# Fitting a minibinder to a methyltransferase strand and its surroundings

An exposed β-strand poses an awkward chemical problem. Its backbone offers hydrogen bonds to a partner strand, but water can supply those too, and one backbone looks much like another. A binder must also fit the side chains nearby, which here were a mixture of greasy, aromatic and charged groups.

The target was a class I SAM-dependent methyltransferase from Verrucomicrobiae, possibly a single domain of it.

Target sequence: MLKNKVFICDTYHHFELPKNALASLSKALRADGEIILVDFKREEGASSDWIMNHVRAGESVFCREIESAGFEKTASYDILKDNYMVRFRKK

Starting minibinder, 64 residues: QNPDDVLVIMDSKEIVEKNSVKALEKRRDRLVDSYEGDGDYAVAYAVEIAYDKLIKRRKEKDAQ

In silico complex, binder last:
Amino acid sequence: MLKNKVFICDTYHHFELPKNALASLSKALRADGEIILVDFKREEGASSDWIMNHVRAGESVFCREIESAGFEKTASYDILKDNYMVRFRKK
Amino acid sequence: QNPDDVLVIMDSKEIVEKNSVKALEKRRDRLVDSYEGDGDYAVAYAVEIAYDKLIKRRKEKDAQ
Repeated sequence: MLKNKVFICDTYHHFELPKNALASLSKALRADGEIILVDFKREEGASSDWIMNHVRAGESVFCREIESAGFEKTASYDILKDNYMVRFRKK
Repeated sequence: QNPDDVLVIMDSKEIVEKNSVKALEKRRDRLVDSYEGDGDYAVAYAVEIAYDKLIKRRKEKDAQ
């Protein structure tokens, strides 16, 4: 059954093959489907050592990966202390 | 919005180990309130369900 939204929280940074994962998610989504990404803020010099050692990239890199997979950023939210949240629609 | 139409990917062992039930509930409530404030109630519901699953996993771990 096709999905309207994919909500990914604190998990995307674990994707070793993001292009493959995103292709699979795109197939699972309806044509007007959305991805909602919630993941850890990561800034060199500001983030904890745990974040810097376990989270492979920050928001801008992950947003570029998702947009490269046929999605368009539609909204960004900065309402979590330790996480960002970005909304994408399927092109 | 049909909840079955939302795929939730929220399986972070590290988050469950490092965050108390109270911390997860607080994050859930803040995110839900933000989406409801914007009128995006379907996403707020999906977020609440996703966080409730993490909170349940943490409560189960705490009970072991």

Every structure and every verdict on binding below came from computation, not from experiment.

In the starting model, the binder's Leu7 and Ile9 paired through their backbones with the target strand running from Lys5 to Cys9. The binder's second and third helices covered neighbouring side chains. In each round, a script mutated the incumbent, meaning the best design so far, and the result was compared with that incumbent. Residues below belong to the binder unless they are marked as the target's.

## The paired strand and the histidine patch

Round 1 made Leu7Lys. The leucine lay against target Lys3 and Val6, and its backbone hydrogen-bonded to target Lys5 and Phe7. Predicted binding was greatly improved, and the mutant became the incumbent.

Lysine kept the same partners, so the local contacts did not explain the gain. Farther along, Asp11 came to rest on target His14, and Glu14 gained hydrogen bonds to target His13 and His14. A flexible side chain with a water-loving tip may have let the binder settle more favorably.

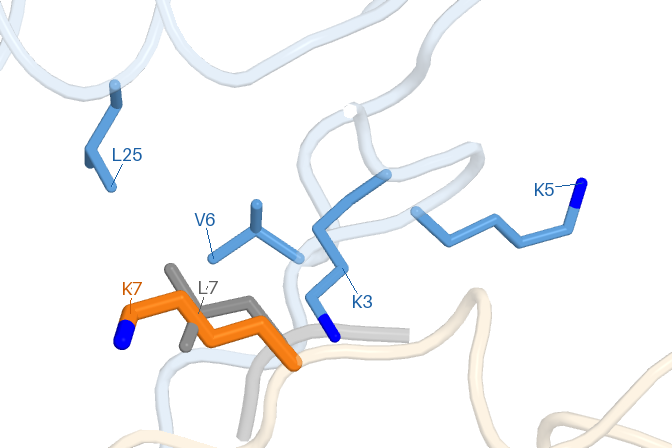
Leu7Lys beside target Lys3, Lys5, Val6 and Leu25, with the old side chain gray, the new one orange and target residues blue. Throughout, dashed lines are the polar contacts of just the one model drawn; the discussion ignores those that don't recur across predictions.

Round 2 tried Glu14Arg in the first helix, where the glutamate bonded to those histidines and leaned on target Trp50. The mutant was expected to be a much weaker binder and was dropped. It could not be placed on the target with confidence, leaving no new contacts to read. A longer, positive side chain was probably a poor substitute for a carboxylate able to accept hydrogen bonds from histidine.

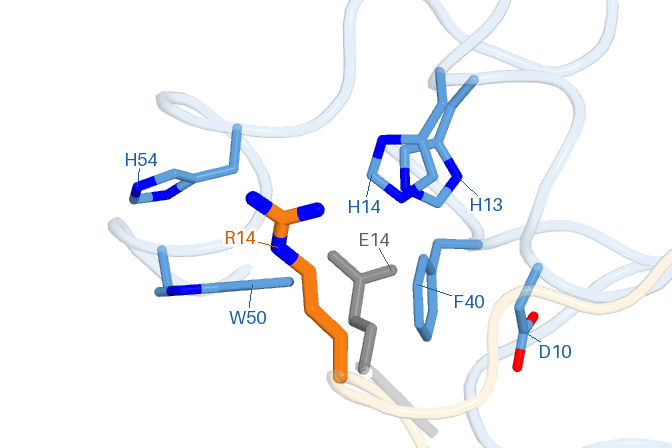
Glu14Arg with nearby target residues, including His13, His14, Trp50 and His54.

## The helices and the charged rim

Round 3 combined Arg27Lys/Tyr35Leu in the second helix. Arg27 formed a salt bridge with target Asp10 and a hydrogen bond with target Asn83, while Tyr35 covered target Phe7, Ile36 and Met85. Predicted binding was essentially unchanged, so the incumbent stayed.

The binder shifted, leaving Lys27 without a lasting partner and Leu35 against target Lys5. Lys7 and Ile9 reached target Leu25, but Glu14 lost its hold on the histidine patch. Gains and losses may have cancelled, though neither mutation's share could be separated here.

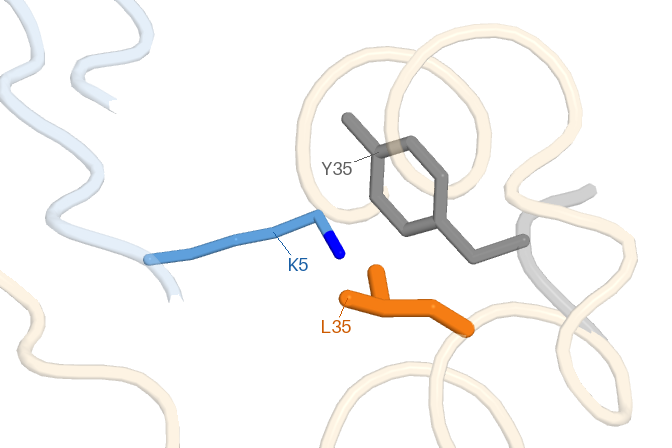
Tyr35Leu near target Lys5, with the old binder overlaid on the new pose.

Round 4 introduced Lys18Gln/Arg30Leu. Lys18 rested on target Trp50, while the binder's Arg30 touched target Leu80 and hydrogen-bonded to the backbone of target Ile79. The pair was expected to help and was carried forward.

Gln18 stayed on the tryptophan, Leu30 only grazed target Ile79 and Leu80, and Arg27 gained contact with target Leu80. Shedding positive charge may have suited a target rich in lysine and arginine, but the contacts gave no clear explanation, and neither mutation could be credited alone.

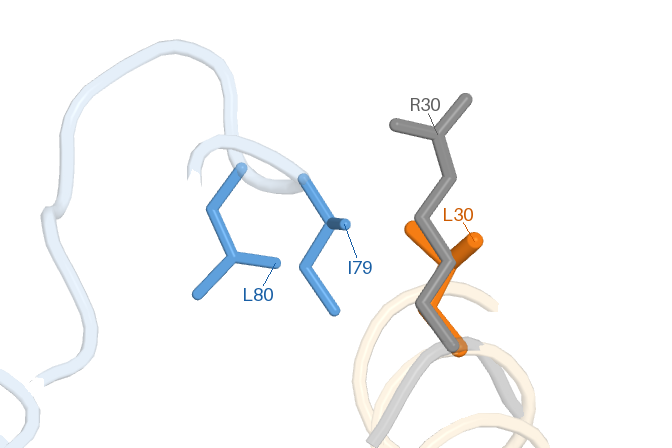
The binder's Arg30Leu beside target Ile79 and Leu80.

Round 5 applied Arg27Lys by itself, replacing an arginine that now engaged target Asp10, Leu80 and Asn83. Predicted binding was improved, and the lysine was kept. It reproduced the salt bridge, the packing and the hydrogen bond, while elsewhere Asp40 lost a salt bridge to target Lys5. The smaller charged tip perhaps fitted more comfortably, although the contacts did not show why.

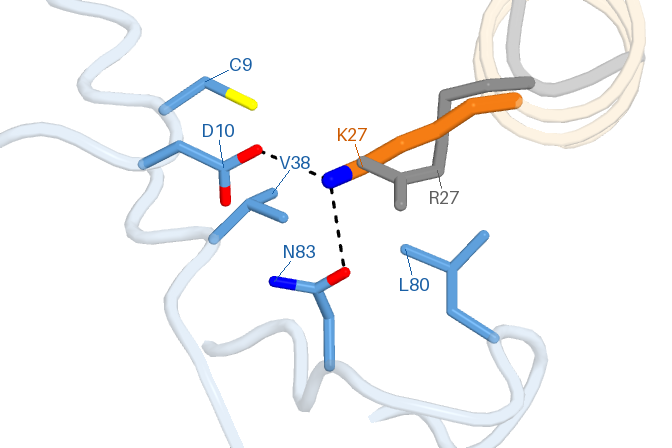
Arg27Lys among target Cys9, Asp10, Val38, Leu80 and Asn83.

Round 6 made Asp40Gln in the loop before the third helix, where the aspartate formed a salt bridge with target Arg87. This was expected to hurt, and Asp40 remained. Glutamine merely brushed target Lys5 and Arg87, although Val6 and Val8 picked up contacts along the strand. The likely cost was giving up a well-placed polar link to the target arginine with nothing to replace it.

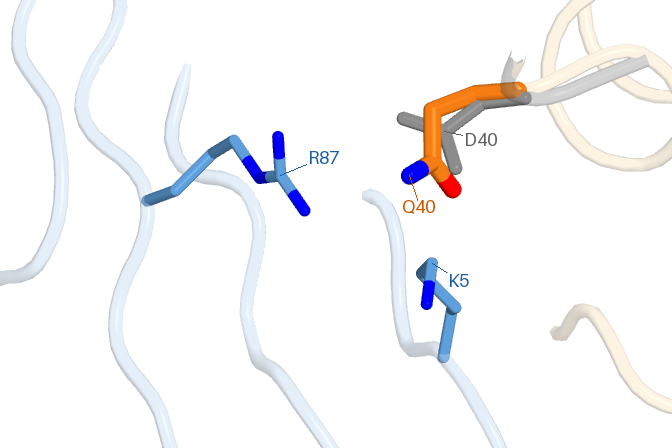
Asp40Gln next to target Lys5 and Arg87.

Round 7 tested Tyr35Leu alone, at a tyrosine that still spanned target Phe7, Ile36 and Met85. The result was expected to be a much stronger binder and took over as incumbent.

Of those partners, Leu35 kept only target Met85, but Val8, Met10 and Leu31 all closed onto target Phe7. Removing the bulky tyrosine plausibly let these neighbours gather around the target's ring. Both mutations from round 3 had now been favored in a background containing Gln18 and Leu30, suggesting that their effects depended on context.

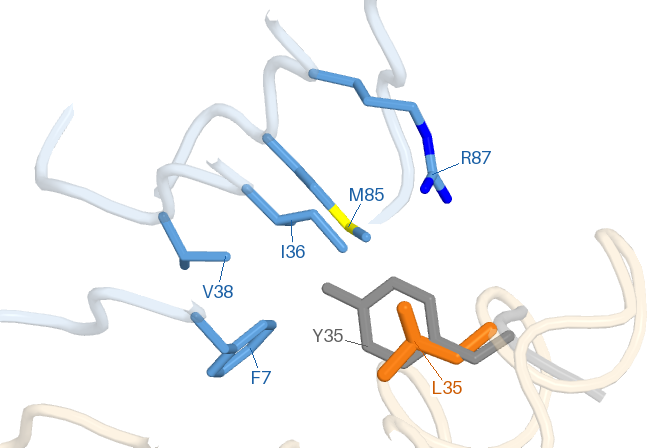
Tyr35Leu with target Phe7, Ile36, Val38, Met85 and Arg87.

## Along the strand and around target Phe7 and Trp50

Round 8 returned to the strand with Lys7Tyr. The lysine touched target Lys3 and paired through its backbone with target Lys5 and Phe7. Predicted binding was sharply reduced, so Lys7 stayed.

Tyrosine preserved the pairing and added contacts with target Val6 and Leu25, but the binder moved. Val8 and Met10 left target Phe7, and Glu14 lost its bond to target His13. Since leucine had also fared worse than lysine, a hydrophobic group here may have drawn the binder into a less favorable position.

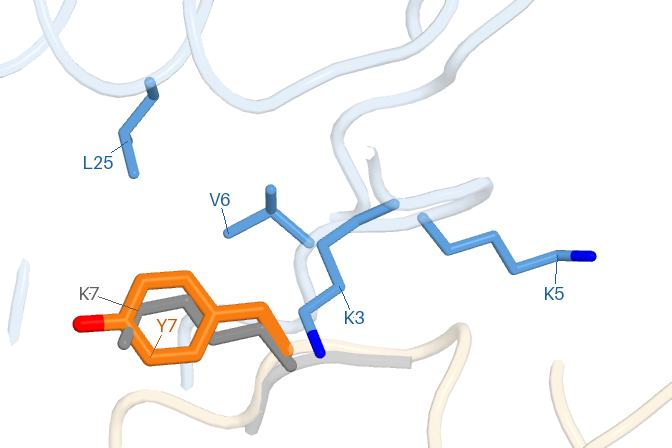
Lys7Tyr beside target Lys3, Lys5, Val6 and Leu25.

Round 9 paired Glu14Gln/Leu35Ile. Glu14 by now hydrogen-bonded to target His13, His14 and His54 and lay against target Trp50, while Leu35 sat on target Met85. Together the mutations were expected to hurt badly, and neither was kept.

In the displaced binder, Gln14 had no consistent partner, Ile35 only skimmed target Lys5, and Val8 and Met10 came off target Phe7. The lost charge, the branching of isoleucine close to the helix backbone, or both could have been responsible.

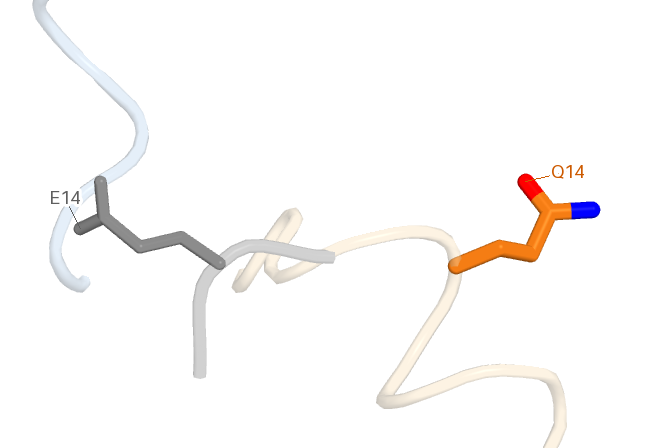
Glu14Gln with the old binder overlaid on the new pose and no target residue near enough to draw.

Round 10 made Val47Leu in the third helix, where the valine touched target Phe7. This design was expected to be a far weaker binder and was set aside. Leucine still reached the ring, but the pose changed, separating Met10 from target Phe7 and breaking Glu14's bonds to target His13 and His14. In a closely packed cluster, one extra carbon may have been enough to push the partners out of alignment.

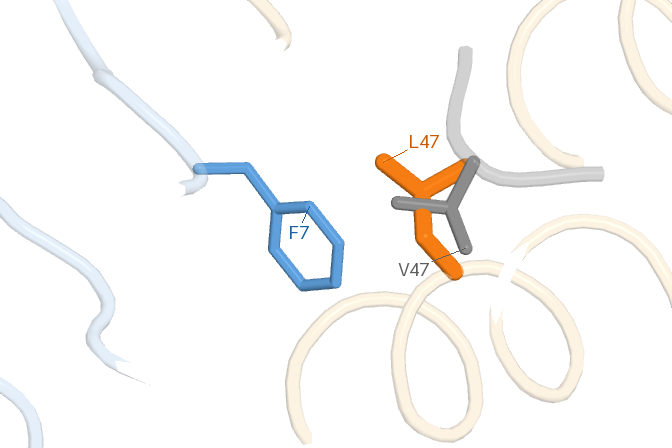
Val47Leu against target Phe7.

Round 11 changed the loops at either end of the strand with Asp5Arg/Asp11Asn. Asp5 made backbone bonds to target Asn4 and Lys5 and a salt bridge to the target's Arg30. Asp11 hydrogen-bonded to target Thr11 and His14. Predicted binding was greatly reduced, leaving the incumbent in place.

Asn11 retained the aspartate's contacts. Arg5 kept its backbone pairing and bonded to the backbone of target Leu2, but it put a positive charge near the target's Arg30. The binder shifted, losing contacts at target Phe7 and His13. Repulsion was a plausible cause, though the pair did not isolate it.

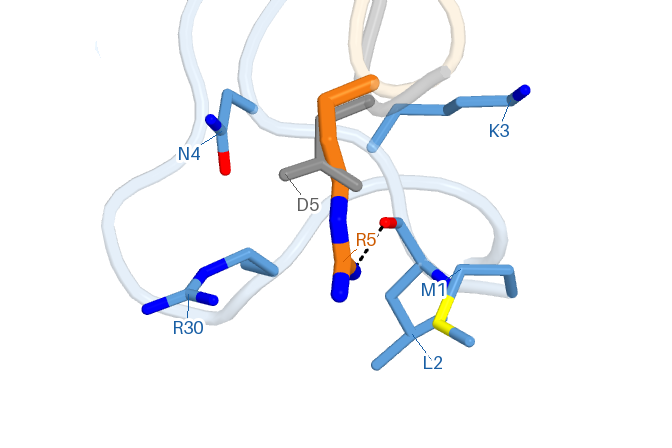
Asp5Arg near target Met1, Leu2, Lys3, Asn4 and Arg30.

Round 12 tried Gln18Ser at the residue resting on target Trp50. The mutation was expected to hurt considerably and was discarded. Serine made no lasting contact, and the repositioned binder again gave up interactions with target Phe7 and His13. Lysine and glutamine had both reached the tryptophan, so serine was probably too short to lie along its ring.

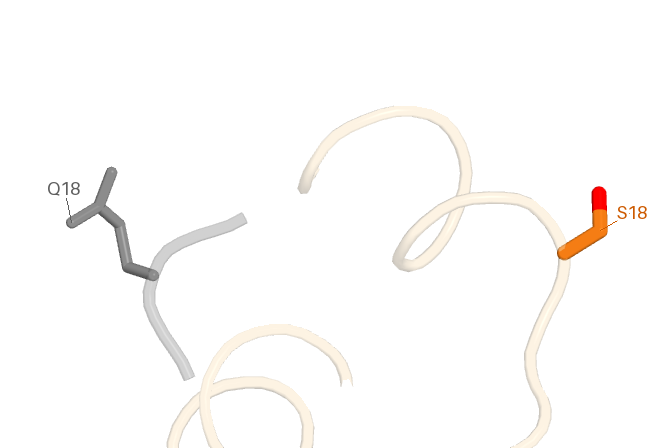
Gln18Ser with the old binder superimposed on the new pose and no target residue within drawing range.

## The sheet's face and its borders

Round 13 made Ser34Gln in the second helix, where the serine was only in glancing contact with target Tyr77, Ile79 and Met85. Predicted binding was about the same, and Ser34 was retained. Glutamine packed against those residues more fully, while Met10 lost contact with target Phe7. The added packing may have been offset, or simply worth little at this spot.

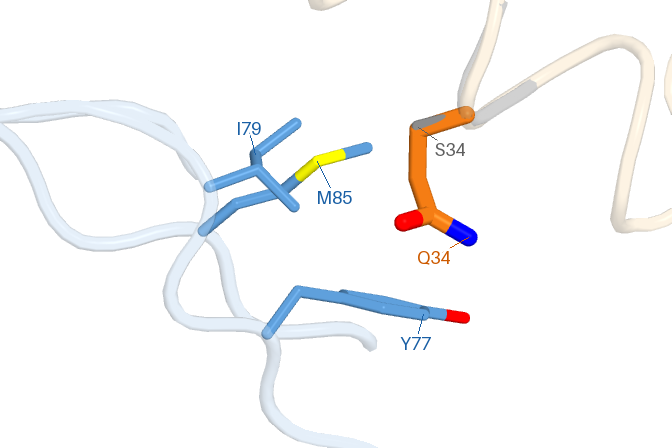
Ser34Gln beside target Tyr77, Ile79 and Met85.

Round 14 introduced Leu31Glu at a leucine lying against target Phe7 and Leu80. The mutant was expected to be a much weaker binder and was not adopted. Glutamate found no stable partner, the binder moved, and Glu14 lost its bonds to the target histidines. A carboxylate is costly to strip of water, and this greasy surface presumably offered nothing in return.

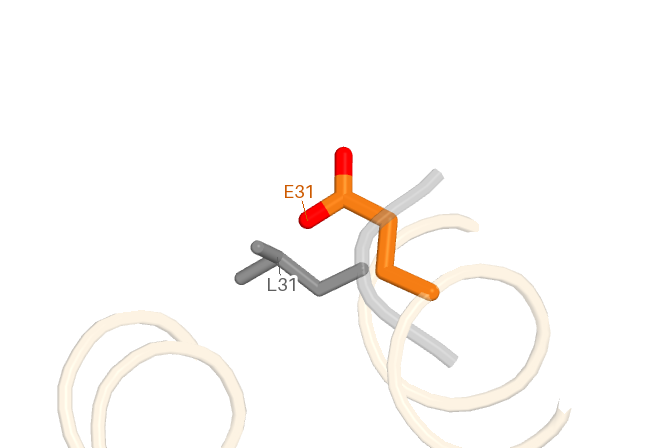
Leu31Glu with the old binder laid over the new pose and no target residue close enough to show.

Round 15 tested Ile9Val. The isoleucine contacted target Val6, Ile8 and Thr11, with its backbone paired to target Phe7 and Cys9. Predicted binding was steeply reduced, so Ile9 stayed.

Valine held the pairing but no longer reached target Val6. Val8 and Met10 also lost target Phe7, and Glu14 lost its bond to target His54. Both amino acids suit strands, so the missing methyl group probably mattered for filling space.

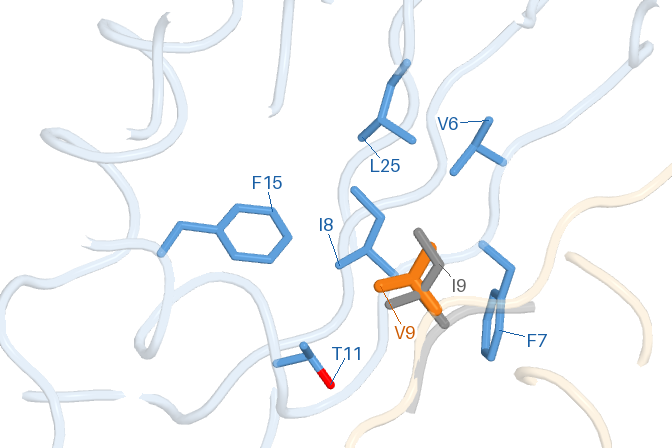
Ile9Val among target Val6, Phe7, Ile8, Thr11, Phe15 and Leu25.

Round 16 made Asp40Ser, at an aspartate that in this incumbent formed salt bridges with target Lys5 and Arg87. Predicted binding was effectively unchanged, and the incumbent stood. Serine hydrogen-bonded to target Arg87, while Val6 gained contact with target Lys5 and Val43 with target Ile36. Set beside the glutamine result, this suggested that a short polar group engaging the arginine mattered more than negative charge itself.

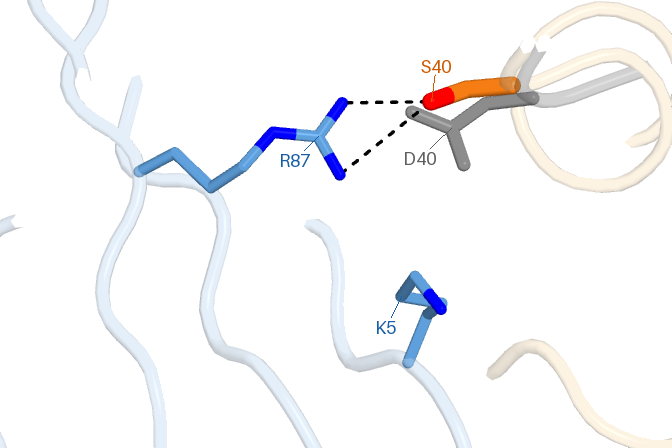
Asp40Ser next to target Lys5 and Arg87.

## The interface as a whole

The best design was the one from round 7, carrying Leu7Lys/Lys18Gln/Arg27Lys/Arg30Leu/Tyr35Leu. It was expected to be a far stronger binder than the starting design, and its interface was modelled with confidence.

Final sequence: QNPDDVKVIMDSKEIVEQNSVKALEKKRDLLVDSLEGDGDYAVAYAVEIAYDKLIKRRKEKDAQ

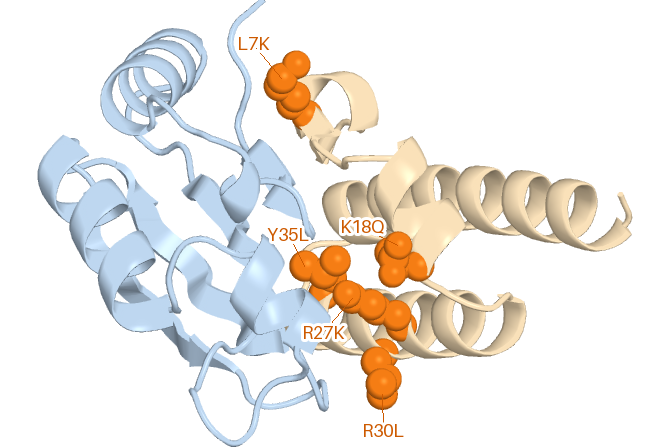
The final complex, with the target pale blue, the binder pale orange and side chains that differ from the start shown as orange spheres.

The predictions favored a paired strand supported by closely fitted side chains. Positions 7 and 9 carried the central backbone pairing, with lysine preferred to leucine or tyrosine at 7, and isoleucine to valine at 9. Val8, Met10, Leu31, Val43 and Val47 formed a hydrophobic cluster around target Phe7, and leucine appeared to leave it more room than tyrosine at 35.

Around that core, the favored design offered glutamate at 14 to the target's histidines, a side chain at 18 long enough to reach target Trp50, and lysine at 27 to target Asp10. Position 40 accepted aspartate or serine facing target Arg87, and position 34 tolerated serine or glutamine. Aspartate at 5 complemented the target's Arg30, although it was only changed as part of a pair.

The predictions argued against extra bulk at 47, charge at 31, arginine at 14, glutamine at 40 and shorter side chains at 9 or 18. Above all, they favored keeping the target's Phe7 and its histidine patch engaged together, since new local contacts often failed to make up for a shift that loosened both.